Biochemist: How does a small helical binder hold on to a site where acidic loops mix with basic side chains and aromatic rings? The target is eukaryotic translation initiation factor 4C, and the design is a 66-residue minibinder.

Target sequence: MPKNKGKGGKNRRRGKNENESEKRELVFKEDGQEYAQVIKMLGNGRLEAMCFDGTKRLCHIRGKLRKKVWINTSDIILVGLRDYQDNKADVILKYNADEARSLKAYGELPEHDETVTLGDED

Starting binder: QSALERAVSLRRASDYINFLYRQLIKEVKARGLSEEARREVARYRYYQKLLRIYHRQALNEAMRSQ

Folding the sequences together gives this model.
């Protein structure tokens, strides 16, 4: 992985006041997972999200994750889908703003919420 | 074609295949698993696997080029 050899090798380190970088590895969705945007917090470790496949899902937030992160409306998250309950999912992680930008840059997320627009136009 | 362009194209193809697969699974749940549906499920899973492999390769190459 170039990042290991990239210990201080990128040009951006010299040209910006960016002396620190968030070192968390960017997680991409896999089969059975989907990116989503939080629509509404429901309490009791549950939220509703618009998944970028166009399906609204009821998502469960595991207790371990609730201890570590604050999830709010509009946050971008990764969810695990369920085969037998397609309208439900489990929250795997929350992306920060820089991670969401990277996902867009790598083509993982739409640049302009095209899926949300389709879902709004019933 | 750059690695990033390939990754974008492969993501789009993978999302489309996954959409079709989920539609097929909904039909199977509603009507049961016919022999034809069984073959279609296997075909979609094969394509999902291939697309995941190629997409991961393109992503890794694109990240190395950044």
């Amino acid at each position: 992985m170039p990042k290991n050899k990239g210990k201080g090798g990128k040009n951006r380190r010299r040209g910006k006041n960016e002396n620190e970088s968030e070192k968390r590895e960017l997680v991409f969705k896999e089969d059975g997972q989907e990116y989503a945007q939080v629509i509404k917090m429901l309490g009791n470790g549950r939220l509703e999200a618009m998944c970028f496949d166009g399906t609204k899902r009821l998502c469960h937030i595991r207790g371990k994750l609730r201890k570590k992160v604050w999830i709010n409306t509009s946050d971008i998250i990764l969810v695990g889908l369920r085969d037998y309950q397609d309208n439900k999912a489990d929250v795997i992680l929350k992306y920060n703003a820089d991670e969401a930008r990277s996902l867009k840059a790598y083509g993982e997320l739409p640049e302009h919420d095209e899926t949300v627009t389709l879902g709004d136009e019933d | 074609q750059s690695a990033l362009e390939r990754a974008v194209s492969l993501r789009r193809a993978s999302d489309y295949i996954n959409f079709l697969y989920r539609q097929l699974i909904k039909e199977v749940k509603a009507r049961g698993l016919s022999e034809e549906a069984r073959r279609e499920v296997a075909r979609y899973r094969y394509y999902q696997k291939l697309l995941r492999i190629y997409h991961r390769q393109a992503l890794n190459e694109a990240m190395r080029s950044q």

Structural biologist: All the structures and binding outcomes here are computed, not measured. From helix 1 of the binder, Arg11 pairs with target Glu108, Asp15 with target Lys29, and Arg22 and Lys26 with target Asp86. From helix 2, Leu59 and Met63 rest against target Phe28 and Tyr106.

Biochemist: Is changing the binder's arginine 22 to tyrosine and leucine 59 to arginine an improvement?

Structural biologist: No, it is predicted to be a large step backward, with no reliable bound arrangement. Tyrosine cannot keep the salt bridge to target Asp86, and arginine brings charge where leucine meets aromatic rings. Either could be responsible.

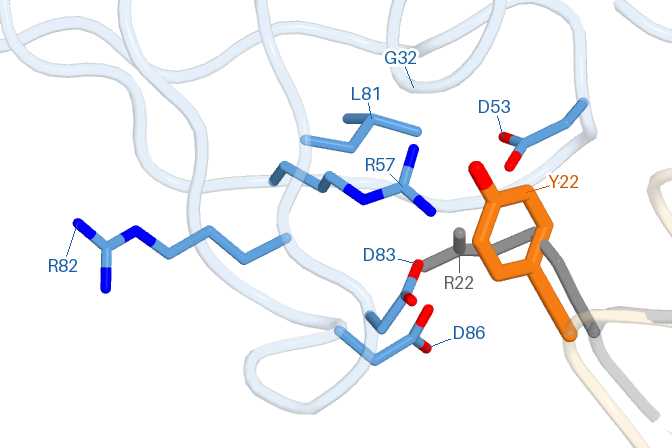
Arginine 22 to tyrosine, with the old side chain gray, the new one orange, and target residues including Arg57, Leu81 and Asp86 blue. The close-ups each come from a single predicted structure, whose polar contacts are dashed; the discussion ignores those that don't recur across predictions.

Biochemist: How do tyrosine 16 to phenylalanine, leucine 33 to glutamate and leucine 59 to isoleucine alter recognition?

Structural biologist: Predicted recognition improves, making this the best design so far. Position 16 in helix 1 and position 33 in the loop make no lasting target contact, before or after. Ile59 keeps leucine's partners, target Phe28 and Tyr106. Its branching may fit them better, but the three mutations cannot be separated.

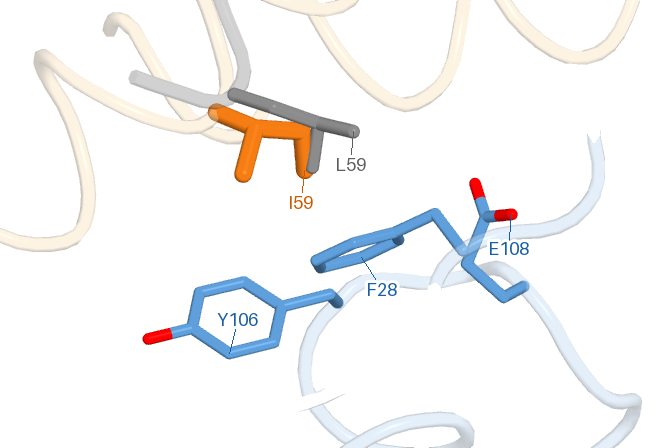
Leucine 59 to isoleucine, beside target Phe28 and Tyr106.

Biochemist: Should lysine 26 to proline go into affinity maturation?

Structural biologist: It is optional, since predicted binding is about the same, and Lys26 stays. Proline gives up the salt bridge to target Asp86 and generally strains helices, so that bridge appears dispensable.

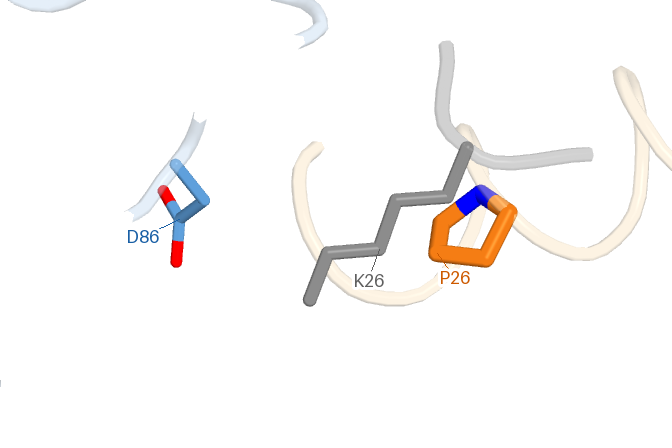
Lysine 26 to proline, near target Asp86.

Biochemist: Give me a call on arginine 22 to aspartate with lysine 49 to histidine: keep, cut or indifferent?

Structural biologist: Cut; predicted binding worsens greatly. Arg22 lies near target Arg57, yet aspartate finds no steady partner there, and position 49 in helix 2 loses its light contact with target Asp31. Binder Lys29 also leaves target Tyr84, and binder Arg56 loses its bridge to target Glu30. Removing positive charge near acidic loops may contribute.

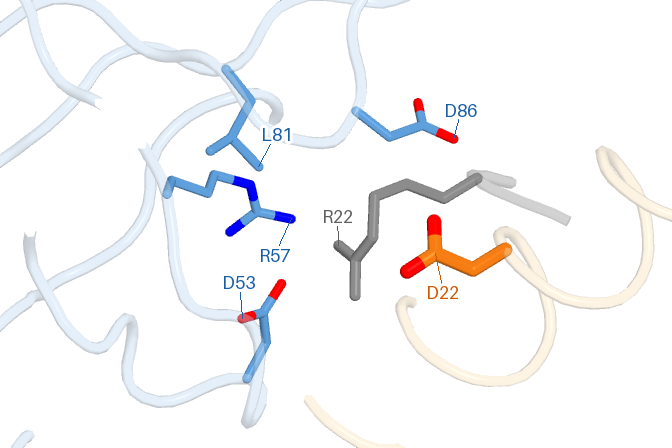
Arginine 22 to aspartate, with target Asp53, Arg57, Leu81 and Asp86.

Biochemist: Is the variant with valine 8 to isoleucine and lysine 49 to glutamate the better binder?

Structural biologist: Yes, it is predicted better, and both mutations carry forward. The contacts do not explain why. Ile8, in helix 1, only grazes target Tyr106 and Gly107, as valine does. Glu49 puts a like charge beside target Asp31, which loses its salt bridge with binder Arg52.

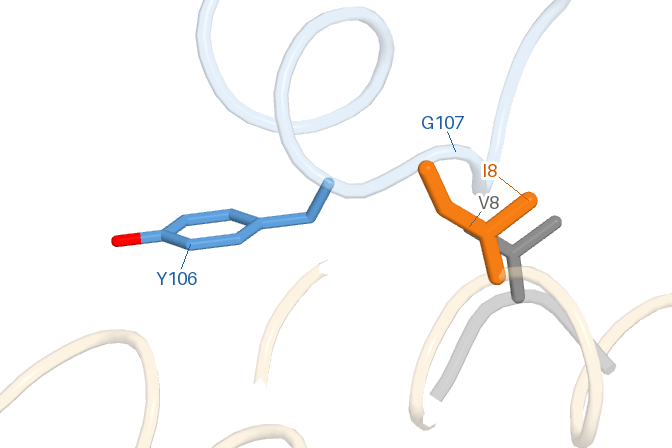
Valine 8 to isoleucine, beside target Tyr106 and Gly107.

Biochemist: Does arginine 11 to glutamine improve on the best design so far?

Structural biologist: No, the prediction is far worse, and the binder cannot be placed with confidence. Arg11 lies against target Lys29 and Glu108, tolerating the first's like charge while forming a salt bridge with the second. Shorter, neutral glutamine cannot make that bridge, which probably matters.

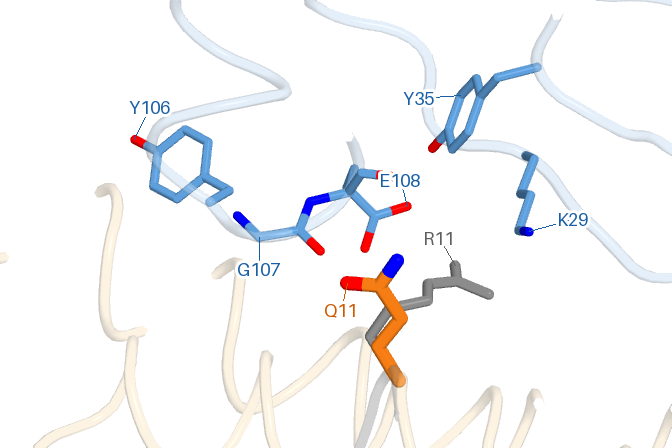
Arginine 11 to glutamine, laid onto the earlier design's pose near target Lys29 and Glu108.

Biochemist: What happens to recognition with isoleucine 8 to methionine, lysine 29 to valine and isoleucine 59 to tyrosine?

Structural biologist: Modelled recognition worsens sharply, leaving no dependable complex to inspect. Beforehand, Ile8 touches the target lightly, binder Lys29 brushes target Asp83 and Tyr84, and Ile59 sits on the aromatic pair. Tyrosine might crowd those rings, though the other mutations could also be at fault.

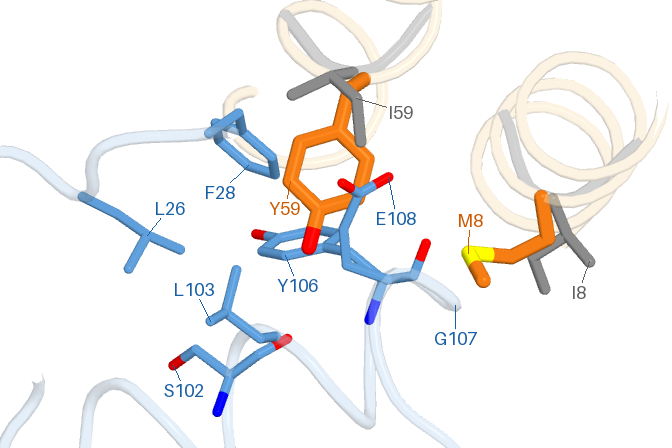
Isoleucine 59 to tyrosine and isoleucine 8 to methionine, laid onto the earlier design's pose near target Phe28, Tyr106 and Gly107.

Biochemist: Does isoleucine 8 to aspartate belong in affinity maturation?

Structural biologist: No, it is predicted to undermine binding severely, with no clear docking position. Although Ile8 only skims target Tyr106 and Gly107, a carboxylate there might lose water without gaining a partner. Aspartate is also a poor helix former.

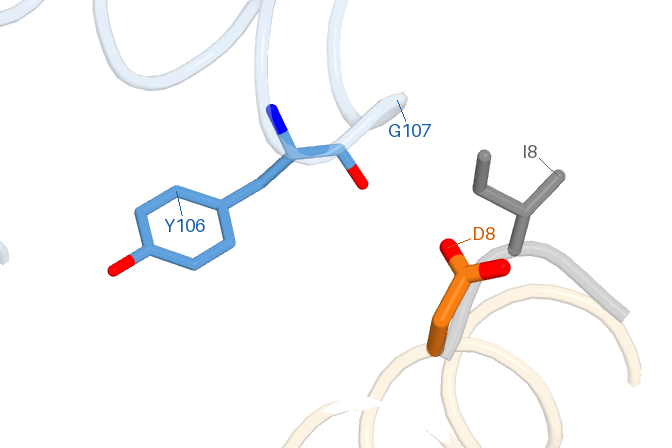
Isoleucine 8 to aspartate, beside target Tyr106 and Gly107.

Biochemist: Keep or cut the combination of arginine 11 to lysine, isoleucine 59 to methionine and methionine 63 to isoleucine?

Structural biologist: Cut; computed binding falls steeply and the placement becomes uncertain. These conservative mutations alter both the partner of target Glu108 and the side chains covering target Phe28 and Tyr106. Preserving charge and hydrophobicity is apparently not enough, so shape may count at one or more of these positions.

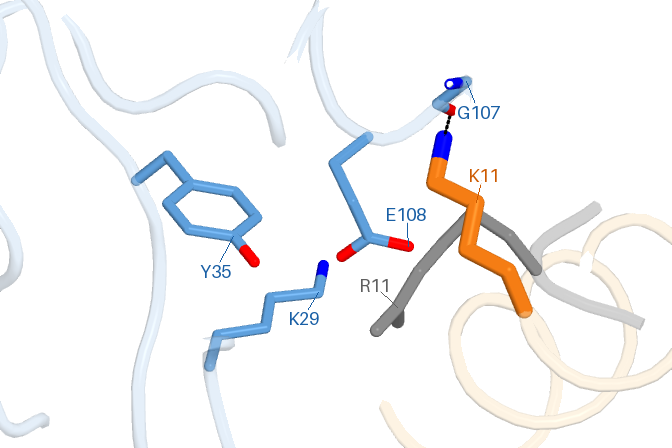
Arginine 11 to lysine, with target Lys29, Tyr35 and Glu108.

Biochemist: Does arginine 22 to asparagine make a better binder?

Structural biologist: No, it is predicted worse. In the best design so far, Arg22 just reaches target Asp53, while asparagine holds no contact. So faint a contact explains little, but longer-range attraction to the acidic surface may be lost.

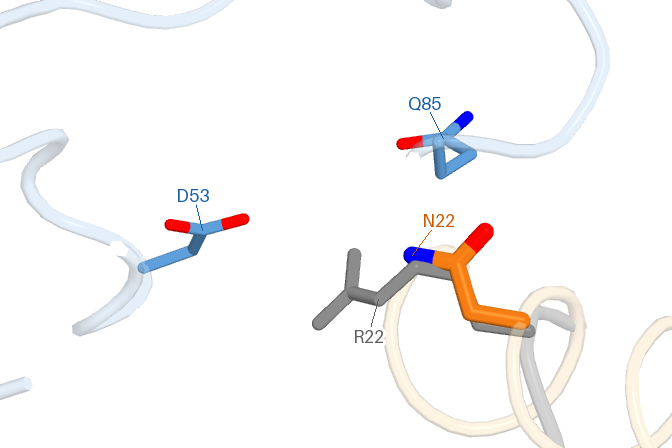
Arginine 22 to asparagine, near target Asp53 and Gln85.

Biochemist: Would histidine 55 to arginine, isoleucine 59 to tryptophan and methionine 63 to leucine be an improvement?

Structural biologist: No, they are a major predicted setback, without a trustworthy bound structure. All lie in helix 2, where His55 hydrogen-bonds to target Glu108 and the other two cover the aromatic pair. Tryptophan may be too bulky, but its effect is not isolated.

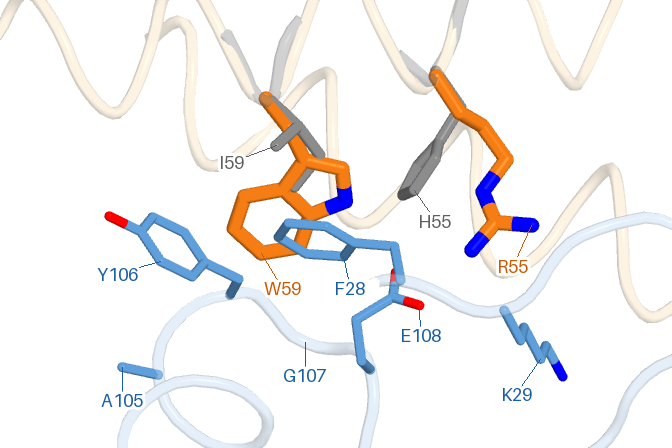
Isoleucine 59 to tryptophan and histidine 55 to arginine, laid onto the earlier design's pose near target Phe28, Tyr106 and Glu108.

Biochemist: How does arginine 22 to tyrosine, paired with glutamate 49 to serine, affect recognition?

Structural biologist: Predicted recognition becomes much worse. Position 22 trades a glancing contact with target Asp53 for one with target Gln85, and Ser49 removes the like charge beside target Asp31. These small shifts do not account for the drop, although every replacement of Arg22 so far accompanies a loss.

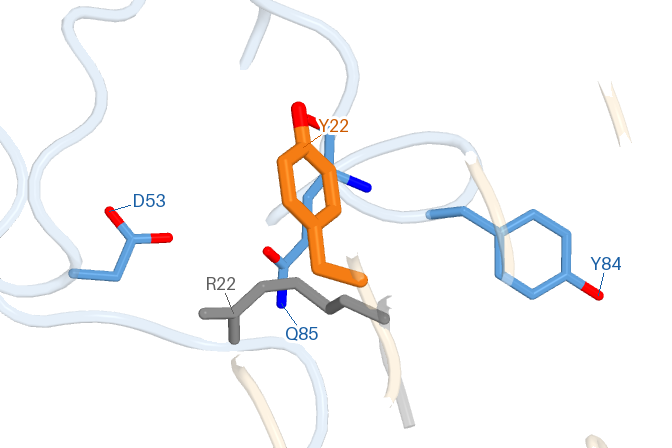
Arginine 22 to tyrosine, with target Asp53, Tyr84 and Gln85.

Biochemist: Should arginine 45 to lysine go into affinity maturation?

Structural biologist: Yes, it boosts predicted binding and joins the best design so far. Neither side chain at this helix 2 position steadily contacts the target. Elsewhere, binder Lys29 gains a hydrogen bond to the backbone of target Tyr84, so the benefit may be indirect.

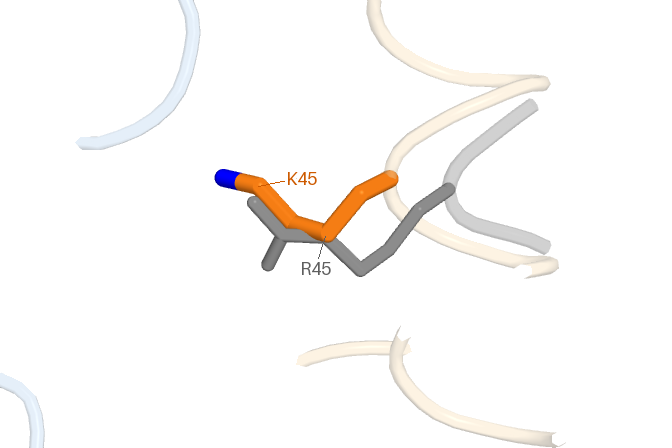
Arginine 45 to lysine, with no target residue close enough to draw.

Biochemist: What is your call on methionine 63 to tyrosine?

Structural biologist: Cut; modelled binding worsens. Met63 nestles against target Tyr106, whereas the new ring hardly reaches it, and binder Lys29 loses its hydrogen bond to target Tyr84. Flexible methionine probably adapts to this surface more easily.

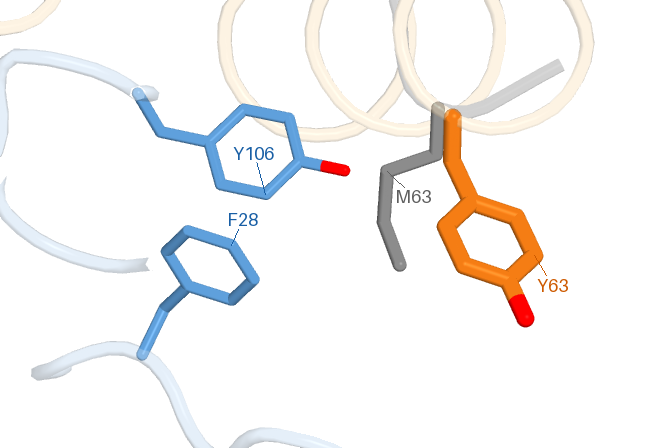
Methionine 63 to tyrosine, beside target Phe28 and Tyr106.

Biochemist: Is the isoleucine 59 to glutamate variant the better binder?

Structural biologist: No, it is predicted far worse, with no settled binding mode. Isoleucine offers target Phe28 and Tyr106 a nonpolar surface, and burying a charge against them is likely costly. This single mutation supports the need for hydrophobic packing there.

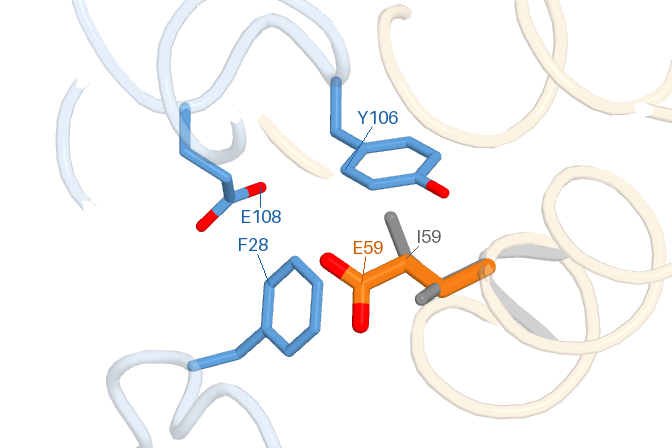
Isoleucine 59 to glutamate, laid onto the earlier design's pose near target Phe28, Tyr106 and Glu108.

Biochemist: Is alanine 13 to glutamine an improvement?

Structural biologist: No, predicted binding is roughly equal, so Ala13 stays. Neither residue engages the target from this spot in helix 1. Binder Met63 gains contact with target Phe28, and binder Glu49 is no longer close to target Asp31, without evident net benefit.

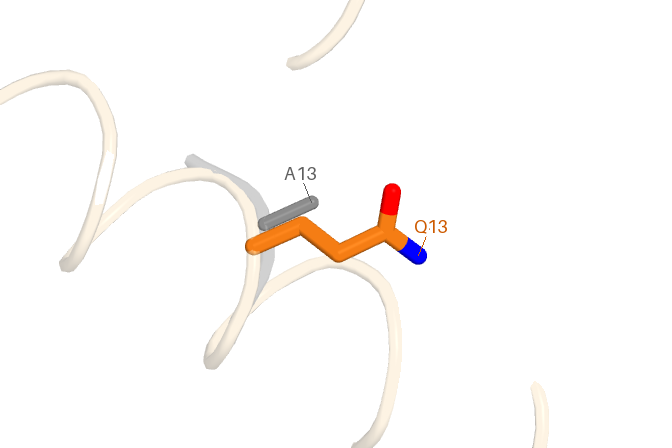
Alanine 13 to glutamine, with no target residue close enough to draw.

Biochemist: How do aspartate 15 to tyrosine, glutamate 49 to aspartate and methionine 63 to phenylalanine change recognition?

Structural biologist: It worsens greatly in the prediction, and no convincing complex emerges. Tyr15 cannot keep the salt bridge to target Lys29, Asp49 retains the negative charge that lies near target Asp31, and Phe63 puts a rigid ring where methionine meets target Tyr106. The lost bridge and the ring are both plausible causes.

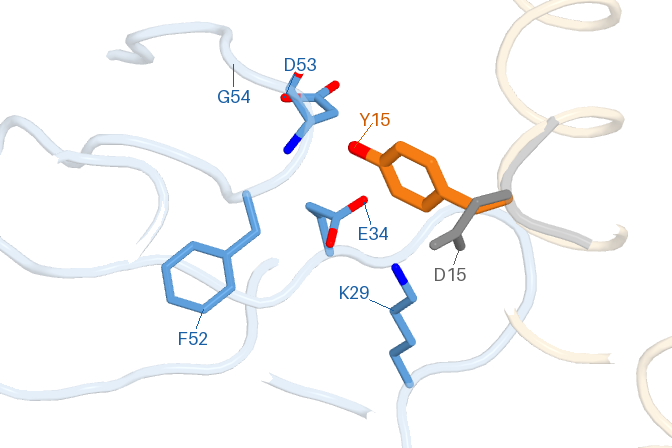
Aspartate 15 to tyrosine, laid onto the earlier design's pose near target Lys29, Glu34 and Phe52.

Biochemist: Which design is best overall?

Structural biologist: The one combining valine 8 to isoleucine, tyrosine 16 to phenylalanine, leucine 33 to glutamate, arginine 45 to lysine, lysine 49 to glutamate and leucine 59 to isoleucine. It is predicted to bind far better than the start, with a confidently modelled interface.

Its sequence: QSALERAISLRRASDFINFLYRQLIKEVKARGESEEARREVARYKYYQELLRIYHRQAINEAMRSQ

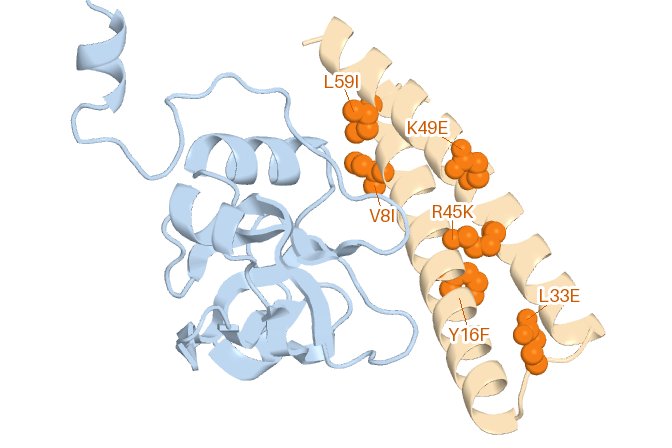
The final complex, with the target pale blue, the binder pale orange and side chains that differ from the start as orange spheres.

Biochemist: What does this target want from a binder?

Structural biologist: The predictions favor nonpolar cover for target Phe28 and Tyr106, with binder Ile59 against both rings, Leu4 and flexible Met63 against Tyr106, and Ile8 at the edge. Around that patch, they favor binder Arg11 paired with target Glu108, and arginine at binder position 22, which reaches target Leu81 and Asp86 in the final model, though its partners vary. Binder Asp15, Lys29, His55 and Arg56 add polar links to target Lys29, Tyr84, Glu108 and Glu30 respectively, but no variant isolates their value.

They argue against acidic residues at binder positions 8 and 59, neutral amides at 11 and 22, and tyrosine at 63. Large rings at 59 also look unfavorable, though only in combination with other mutations. The predicted gains come with modest hydrophobic swaps and changes at or beyond the interface rim, while the aromatic cover and the arginines at 11 and 22 stay in place.